# Fitting a helical minibinder to a glycosyl transferase surface

How can a binder cover exposed hydrophobic side chains while satisfying the histidines, amides and charges beside them? This site on a Lactobacillaceae glycosyl transferase family 28 C-terminal domain-containing protein poses that problem for a 63-residue minibinder. All structures and binding outcomes here are predictions, with no experiments behind them.

Target sequence: MIFVTVGTHEQPFDRLLREVDKLIEKKVITEKVIMQTGFSKYTPKNAEWKSFLSYDQMDQMIVSSHIVISHGGPASFLNVMSQGKTPIVVPRLSEFHEHVNDHQLIFVQQLIDRGYDIKLVNPIDNLGDTIKQYDKHAESYKSHNSQFMDSFENVVHDLF

Starting binder: MSPEERRLYKYVLLRVGLAALNRMMDRVDQLDSEKPPGAPEKVEALWEMILAIFEYVLGEGLS

A model of the two together, with the target as the first chain:
Amino acid sequence: MIFVTVGTHEQPFDRLLREVDKLIEKKVITEKVIMQTGFSKYTPKNAEWKSFLSYDQMDQMIVSSHIVISHGGPASFLNVMSQGKTPIVVPRLSEFHEHVNDHQLIFVQQLIDRGYDIKLVNPIDNLGDTIKQYDKHAESYKSHNSQFMDSFENVVHDLF
Amino acid sequence: MSPEERRLYKYVLLRVGLAALNRMMDRVDQLDSEKPPGAPEKVEALWEMILAIFEYVLGEGLS
């Protein structure tokens, strides 16, 4: 399942919610989607949604989702990364009146430049392709899984 | 440290780190809006602290 969170900032983030809703309608996204909508004015038409979640509910959504699409608040996507997941991050931008400045974008870029594994989406038109690339890790995971199984077998062998 | 104690410790660090990040980001936004004397240096210091929290939480800096 995919979890979308826009945070709790007072300015709406309708742009993200509309894009995800559009991707569901176009069948780019075919799995279950849950959206945390905050103070946003747009109401999703093709997904379950709730304005606010408790910390425990937020953590449960992250654990249960193979893809988390987060706004660019550092606390939000750090929480995703702490669960061992690569977040897709769509930063709030001042040009769309989503934040007073562009610090979300600037900070995410600084993290990427330092080698953190984050899927930054800007412009938002790239969201669909970013989701498709995320699901196309099967060849990479197959190679990783083979390496993991070899390591696991060696550890088991050494125990006996 | 036991596996249970390690899990509890990481959870506490995560919660403290996330709360600190929220407050630091609010302070960065306030400094950028008000622009008091020394604001750029304070913003830079807050950015460095935020980066350190990322490094600590993700790197398990207590193992």
């Amino acid at each position: 399942m995919i979890f979308v969170t826009v945070g709790t900032h007072e300015q709406p983030f309708d742009r993200l919610l509309r894009e995800v809703d559009k991707l569901i309608e176009k069948k780019v996204i075919t799995e279950k989607v849950i959206m945390q909508t905050g103070f946003s004015k747009y109401t999703p038409k093709n997904a379950e949604w709730k304005s606010f979640l408790s910390y425990d509910q937020m953590d449960q959504m992250i654990v249960s989702s193979h893809i988390v699409i987060s706004h660019g608040g550092p606390a939000s996507f750090l929480n995703v990364m702490s669960q061992g997941k690569t977040p897709i991050v769509v930063p709030r931008l001042s040009e769309f009146h989503e934040h007073v400045n562009d610090h979300q974008l600037i900070f995410v870029q600084q993290l990427i430049d330092r080698g953190y594994d984050i899927k930054l989406v800007n412009p938002i038109d790239n969201l669909g392709d970013t989701i498709k690339q995320y699901d196309k890790h099967a060849e990479s995971y197959k190679s990783h899984n083979s390496q993991f199984m070899d390591s696991f077998e060696n550890v088991v062998h050494d125990l006996f | 440290m036991s596996p249970e104690e390690r899990r509890l410790y990481k959870y506490v660090l995560l919660r403290v780190g996330l709360a600190a990040l929220n407050r630091m980001m609010d302070r960065v936004d306030q400094l950028d809006s008000e622009k008091p004397p020394g604001a750029p240096e304070k913003v830079e210091a807050l950015w460095e602290m935020i980066l350190a929290i990322f490094e600590y939480v993700l790197g398990e800096g207590l193992s």

Each step mutates the incumbent, the best binder so far, and is compared with it. Mutations carry forward only when they rank better.

## Helix 1 and the hydrophobic patch

Step 1. What does R15K do on the binder's first helix?

Prediction: The ranking holds about level, so R15 stays. Arginine rests against target Y55, whereas lysine forms a salt bridge with target D59, apparently an even trade.

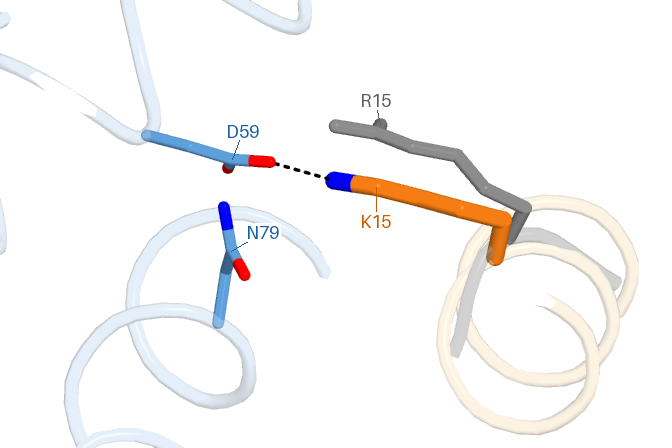
R15K near target D59 and N79, with the old side chain in gray overlaid on the new pose, the new one in orange and target residues in blue. Dashes in these pictures mark polar contacts in a single prediction; the text goes by what most predictions agree on, which may be fewer bonds.

Step 2. How do L21K and D32E fare together?

Prediction: The pair ranks worse and is dropped. Binder L21 covers target P74, A75 and L78, while lysine lies against target F107 in a shifted pose. Binder position 32 loses target H103. Placing a charge on a nonpolar patch is a plausible cost, though neither mutation is tested alone.

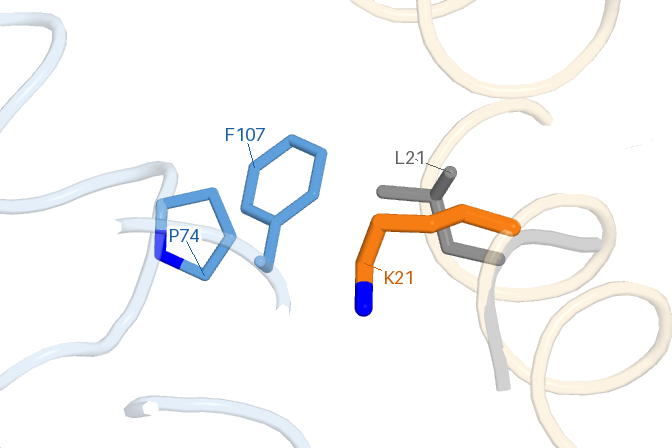
L21K with target P74 and F107, the old binder overlaid on the new pose.

Step 3. What about L21I?

Prediction: The modelled interface improves, and I21 joins the incumbent. Isoleucine keeps target P74 and A75 but gives up L78. Its branching near the backbone may fit this spot more neatly, although the contacts alone do not explain the gain.

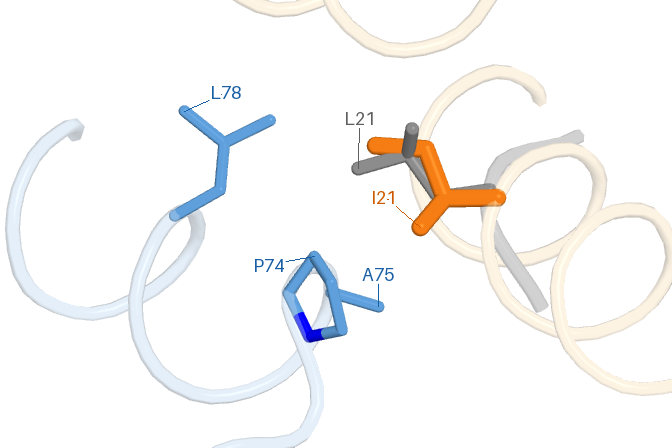
L21I beside target P74, A75 and L78.

Step 4. What follows from L14F on helix 1 with L58M on helix 2?

Prediction: This variant is expected to be a much weaker binder, so both leucines stay. Phenylalanine keeps target S82 and adds N79, while methionine retains target L78, M81 and Y116. The pose shifts, parting binder L18 from target N79 and binder F54 from target P74. The bulkier ring may displace the helices, but methionine could share the blame.

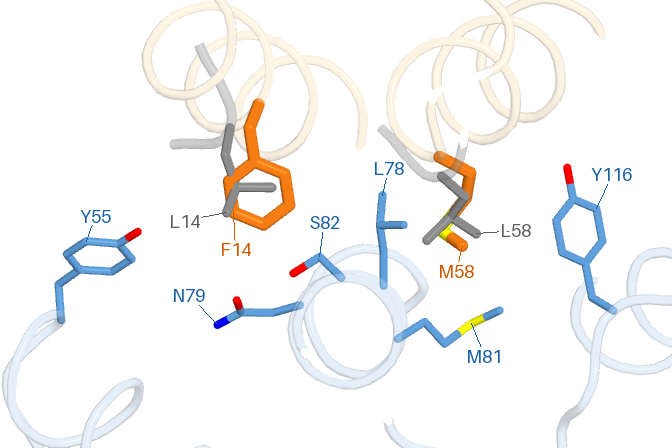
L14F and L58M among target Y55, L78, N79, M81, S82 and Y116.

## Around the target's F107 and the nearby loop

Step 5. How does W47E on helix 2 compare?

Prediction: The effect is roughly neutral, and W47 remains. Tryptophan touches target F107 and Q110. Glutamate still reaches F107 and hydrogen-bonds to target H103, suggesting that the large ring is dispensable.

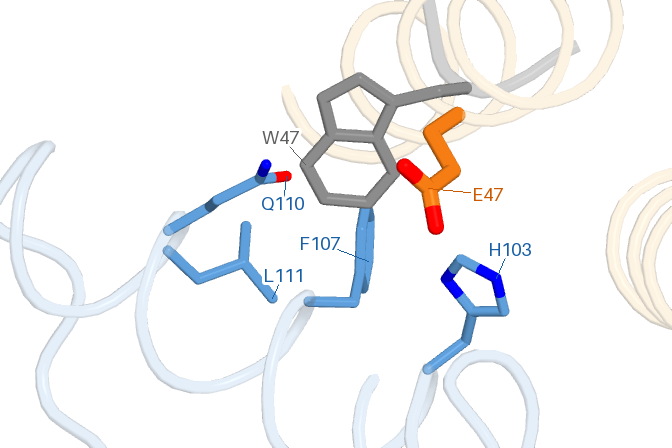
W47E with target H103, F107, Q110 and L111.

Step 6. What happens with D29Q, where helix 1 meets the target loop?

Prediction: The modelled interface deteriorates, so D29 stays. Aspartate hydrogen-bonds to target H99 and N101, whereas glutamine keeps only the contact with target V100. Binder D32 picks up a bond to N101, apparently too little compensation. A carboxylate may suit this polar loop better than a neutral amide.

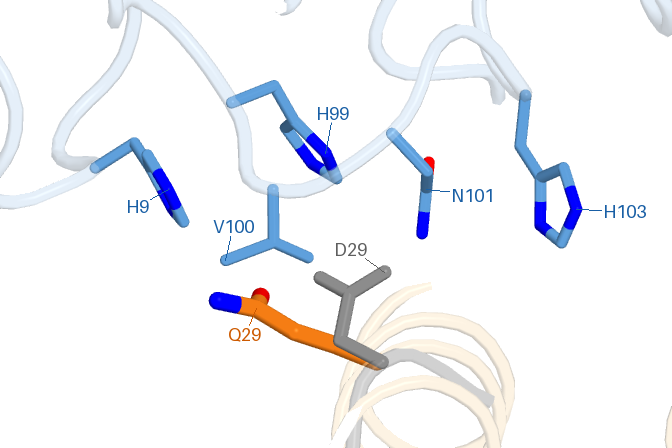
D29Q near target H9, H99, V100, N101 and H103.

Step 7. What do L18M and W47M, one on each helix, do together?

Prediction: The design is expected to be a stronger binder and becomes the incumbent. Binder M18 keeps target A75 and N79 but releases L78, which binder L14 now reaches. Binder M47 keeps target F107 and releases Q110, while binder D32 gains a hydrogen bond to target N101. Flexible methionines may let neighbouring side chains settle, but neither can be credited alone.

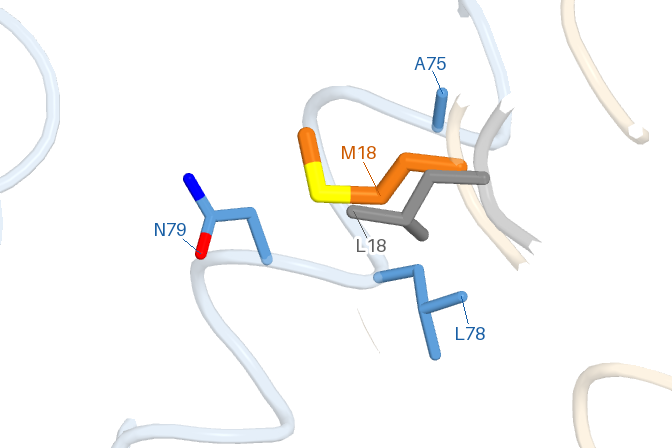
L18M beside target A75, L78 and N79.

## Outer positions and the flanks of the patch

Step 8. Do A19K and Q30E on helix 1 matter?

Prediction: The ranking hardly moves, and neither is kept. Neither position has a lasting target contact before or after, which probably explains why charges are tolerated.

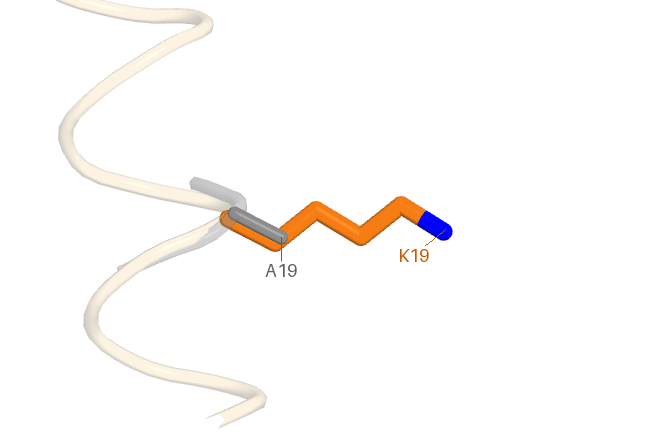
A19K, with no target residue near enough to draw.

Step 9. How does helix 2 respond to L51R and V57E?

Prediction: The modelled interface is about as good, and the incumbent stands. Arginine preserves leucine's contacts with target F107 and R114 and hydrogen-bonds to target Q110, but brings its positive charge close to R114. These effects may cancel. Glutamate, like valine, leans on target L78.

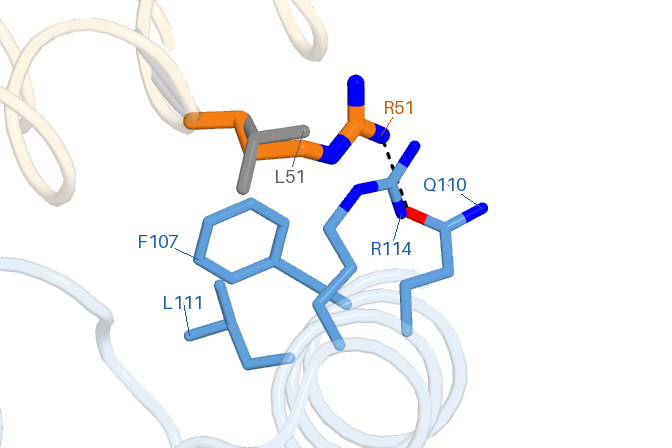
L51R among target F107, Q110, L111 and R114.

Step 10. What is the effect of V28Q on helix 1?

Prediction: The predicted effect is strongly negative, so V28 stays. Both side chains touch target H103, and contacts even appear elsewhere, so the contact pattern does not explain the drop. A longer, polar side chain may be costly to accommodate where compact valine sits.

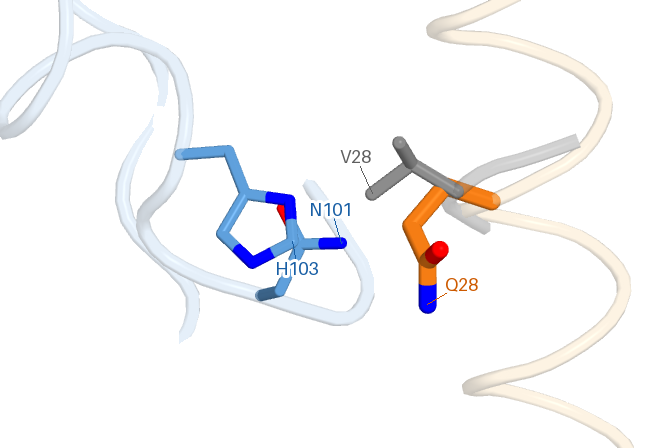
V28Q near target N101 and H103.

Step 11. And D32V, a turn further along?

Prediction: It ranks about the same and is not adopted. Aspartate hydrogen-bonds to target N101 and H103, which valine only grazes. Binder E55 also loses its salt bridge to target R114, while binder M47 gains target H103. The lost bonds may be worth little in competition with water.

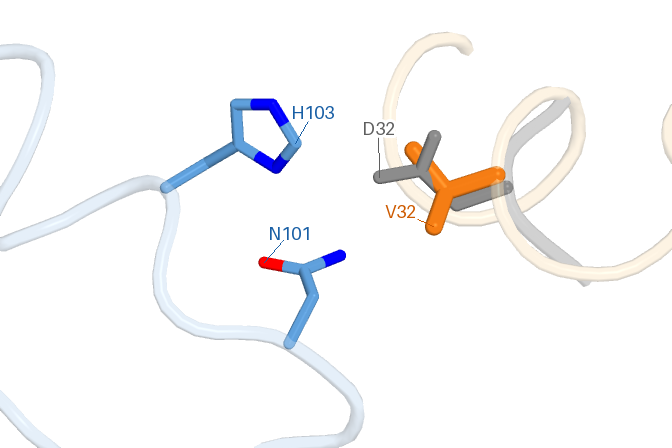
D32V with target N101 and H103, the old binder overlaid on the new pose.

Step 12. What does G61V do near the end of helix 2?

Prediction: The predicted effect is positive, and V61 enters the incumbent. Glycine has no stable partner, whereas valine sits against target S82. Binder E55 also gains a hydrogen bond to target Y116, and binder M47 meets target H103. Having a side chain here may help seat the helix end.

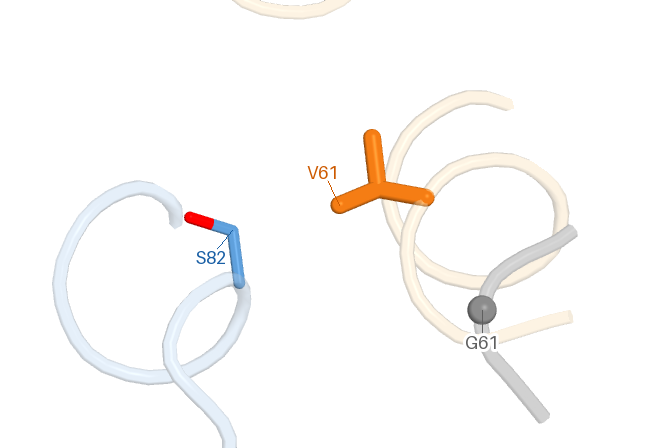
G61V beside target S82.

## Along the contact face of helix 1

Step 13. How does D29E compare?

Prediction: The effect is about neutral, so D29 remains. Glutamate stays against target H99 and V100 but trades the hydrogen bonds to target H99 and N101 for one to target H9. Set beside D29Q, this suggests that a hydrogen-bonded acid matters more than its exact partner.

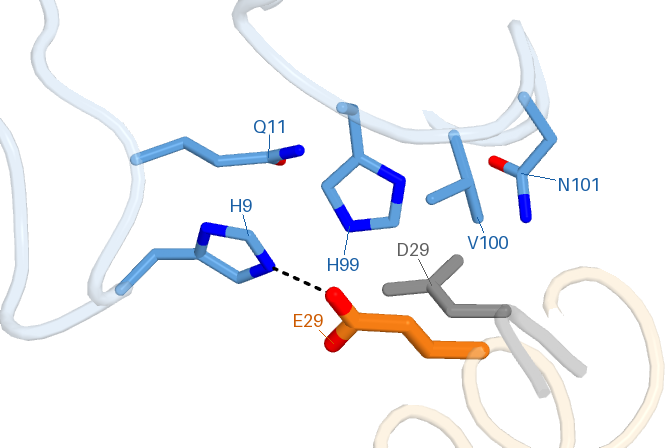
D29E near target H9, Q11, H99, V100 and N101.

Step 14. What comes of M25V?

Prediction: The ranking is essentially unchanged, and M25 stays. Both residues touch target P74, so a shorter nonpolar side chain seems sufficient.

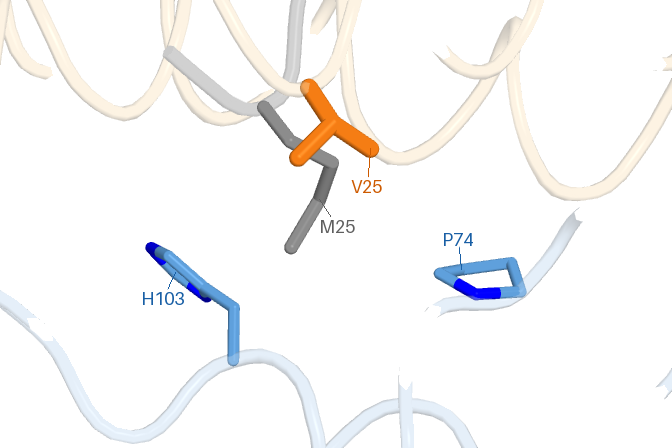
M25V with target P74 and H103.

Step 15. What if R15E is paired with V61Q on helix 2?

Prediction: Expected binding is similar, and neither carries forward. Binder position 15 exchanges its salt bridge to target D59 for contact with target Y55, while glutamine keeps valine's contact with target S82. Both positions look tolerant, though opposing effects could be hidden.

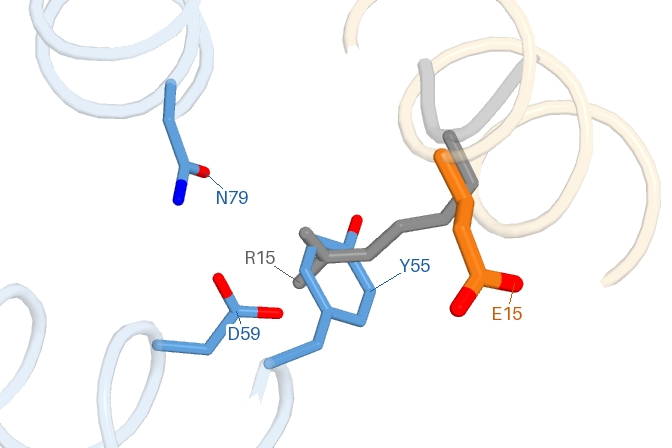
R15E near target Y55, D59 and N79.

Step 16. Does N22D change anything?

Prediction: The modelled interface holds steady, so N22 remains. Asparagine and aspartate both merely brush target A75, probably too lightly for the charge to matter.

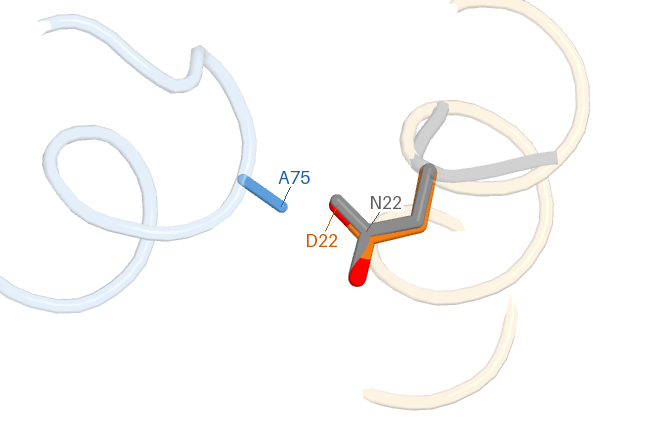
N22D beside target A75.

Step 17. How does D32S fare?

Prediction: It ranks about level, and D32 stays. Serine keeps the hydrogen bond to target N101 and loses the one to target H103, which binder V43 now touches. As with D32V, the acid appears optional here.

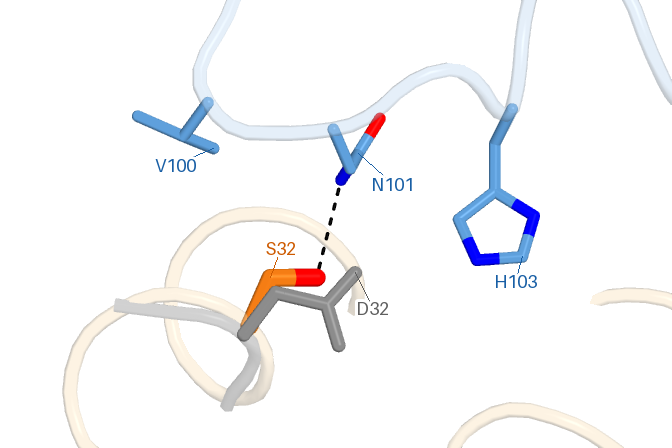
D32S with target V100, N101 and H103.

## The whole interface

The best design carries L18M, L21I, W47M and G61V. It ranks far better than the start, and its interface is predicted with confidence.

Final binder: MSPEERRLYKYVLLRVGMAAINRMMDRVDQLDSEKPPGAPEKVEALMEMILAIFEYVLGEVLS

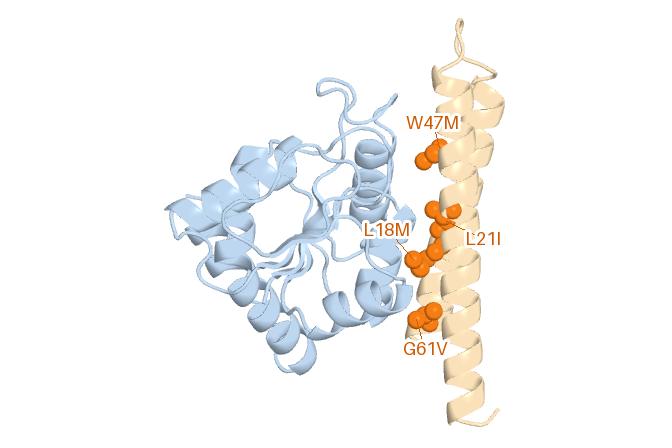
The final complex, with the target pale blue, the binder pale orange and side chains that differ from the start as orange spheres.

What does this target want from a binder? The predictions favor a nonpolar face spanning both helices. Binder F54, never varied, lies at its centre against target P74, F77, L78, M81, F107 and L111. Around it, the favored binder residues are isoleucine at 21, valine at 28, leucines at 14 and 58, and methionines together at 18 and 47. Position 61 benefits from a side chain that reaches target S82.

At the polar loop, the predictions favor an acid at binder position 29, while 32 also accepts serine or valine. Binder positions 15, 19, 22 and 30 tolerate the charge changes tried, without gain. The predictions argue against glutamine at 29 and especially at 28, against L21K with D32E, and strongly against L14F with L58M.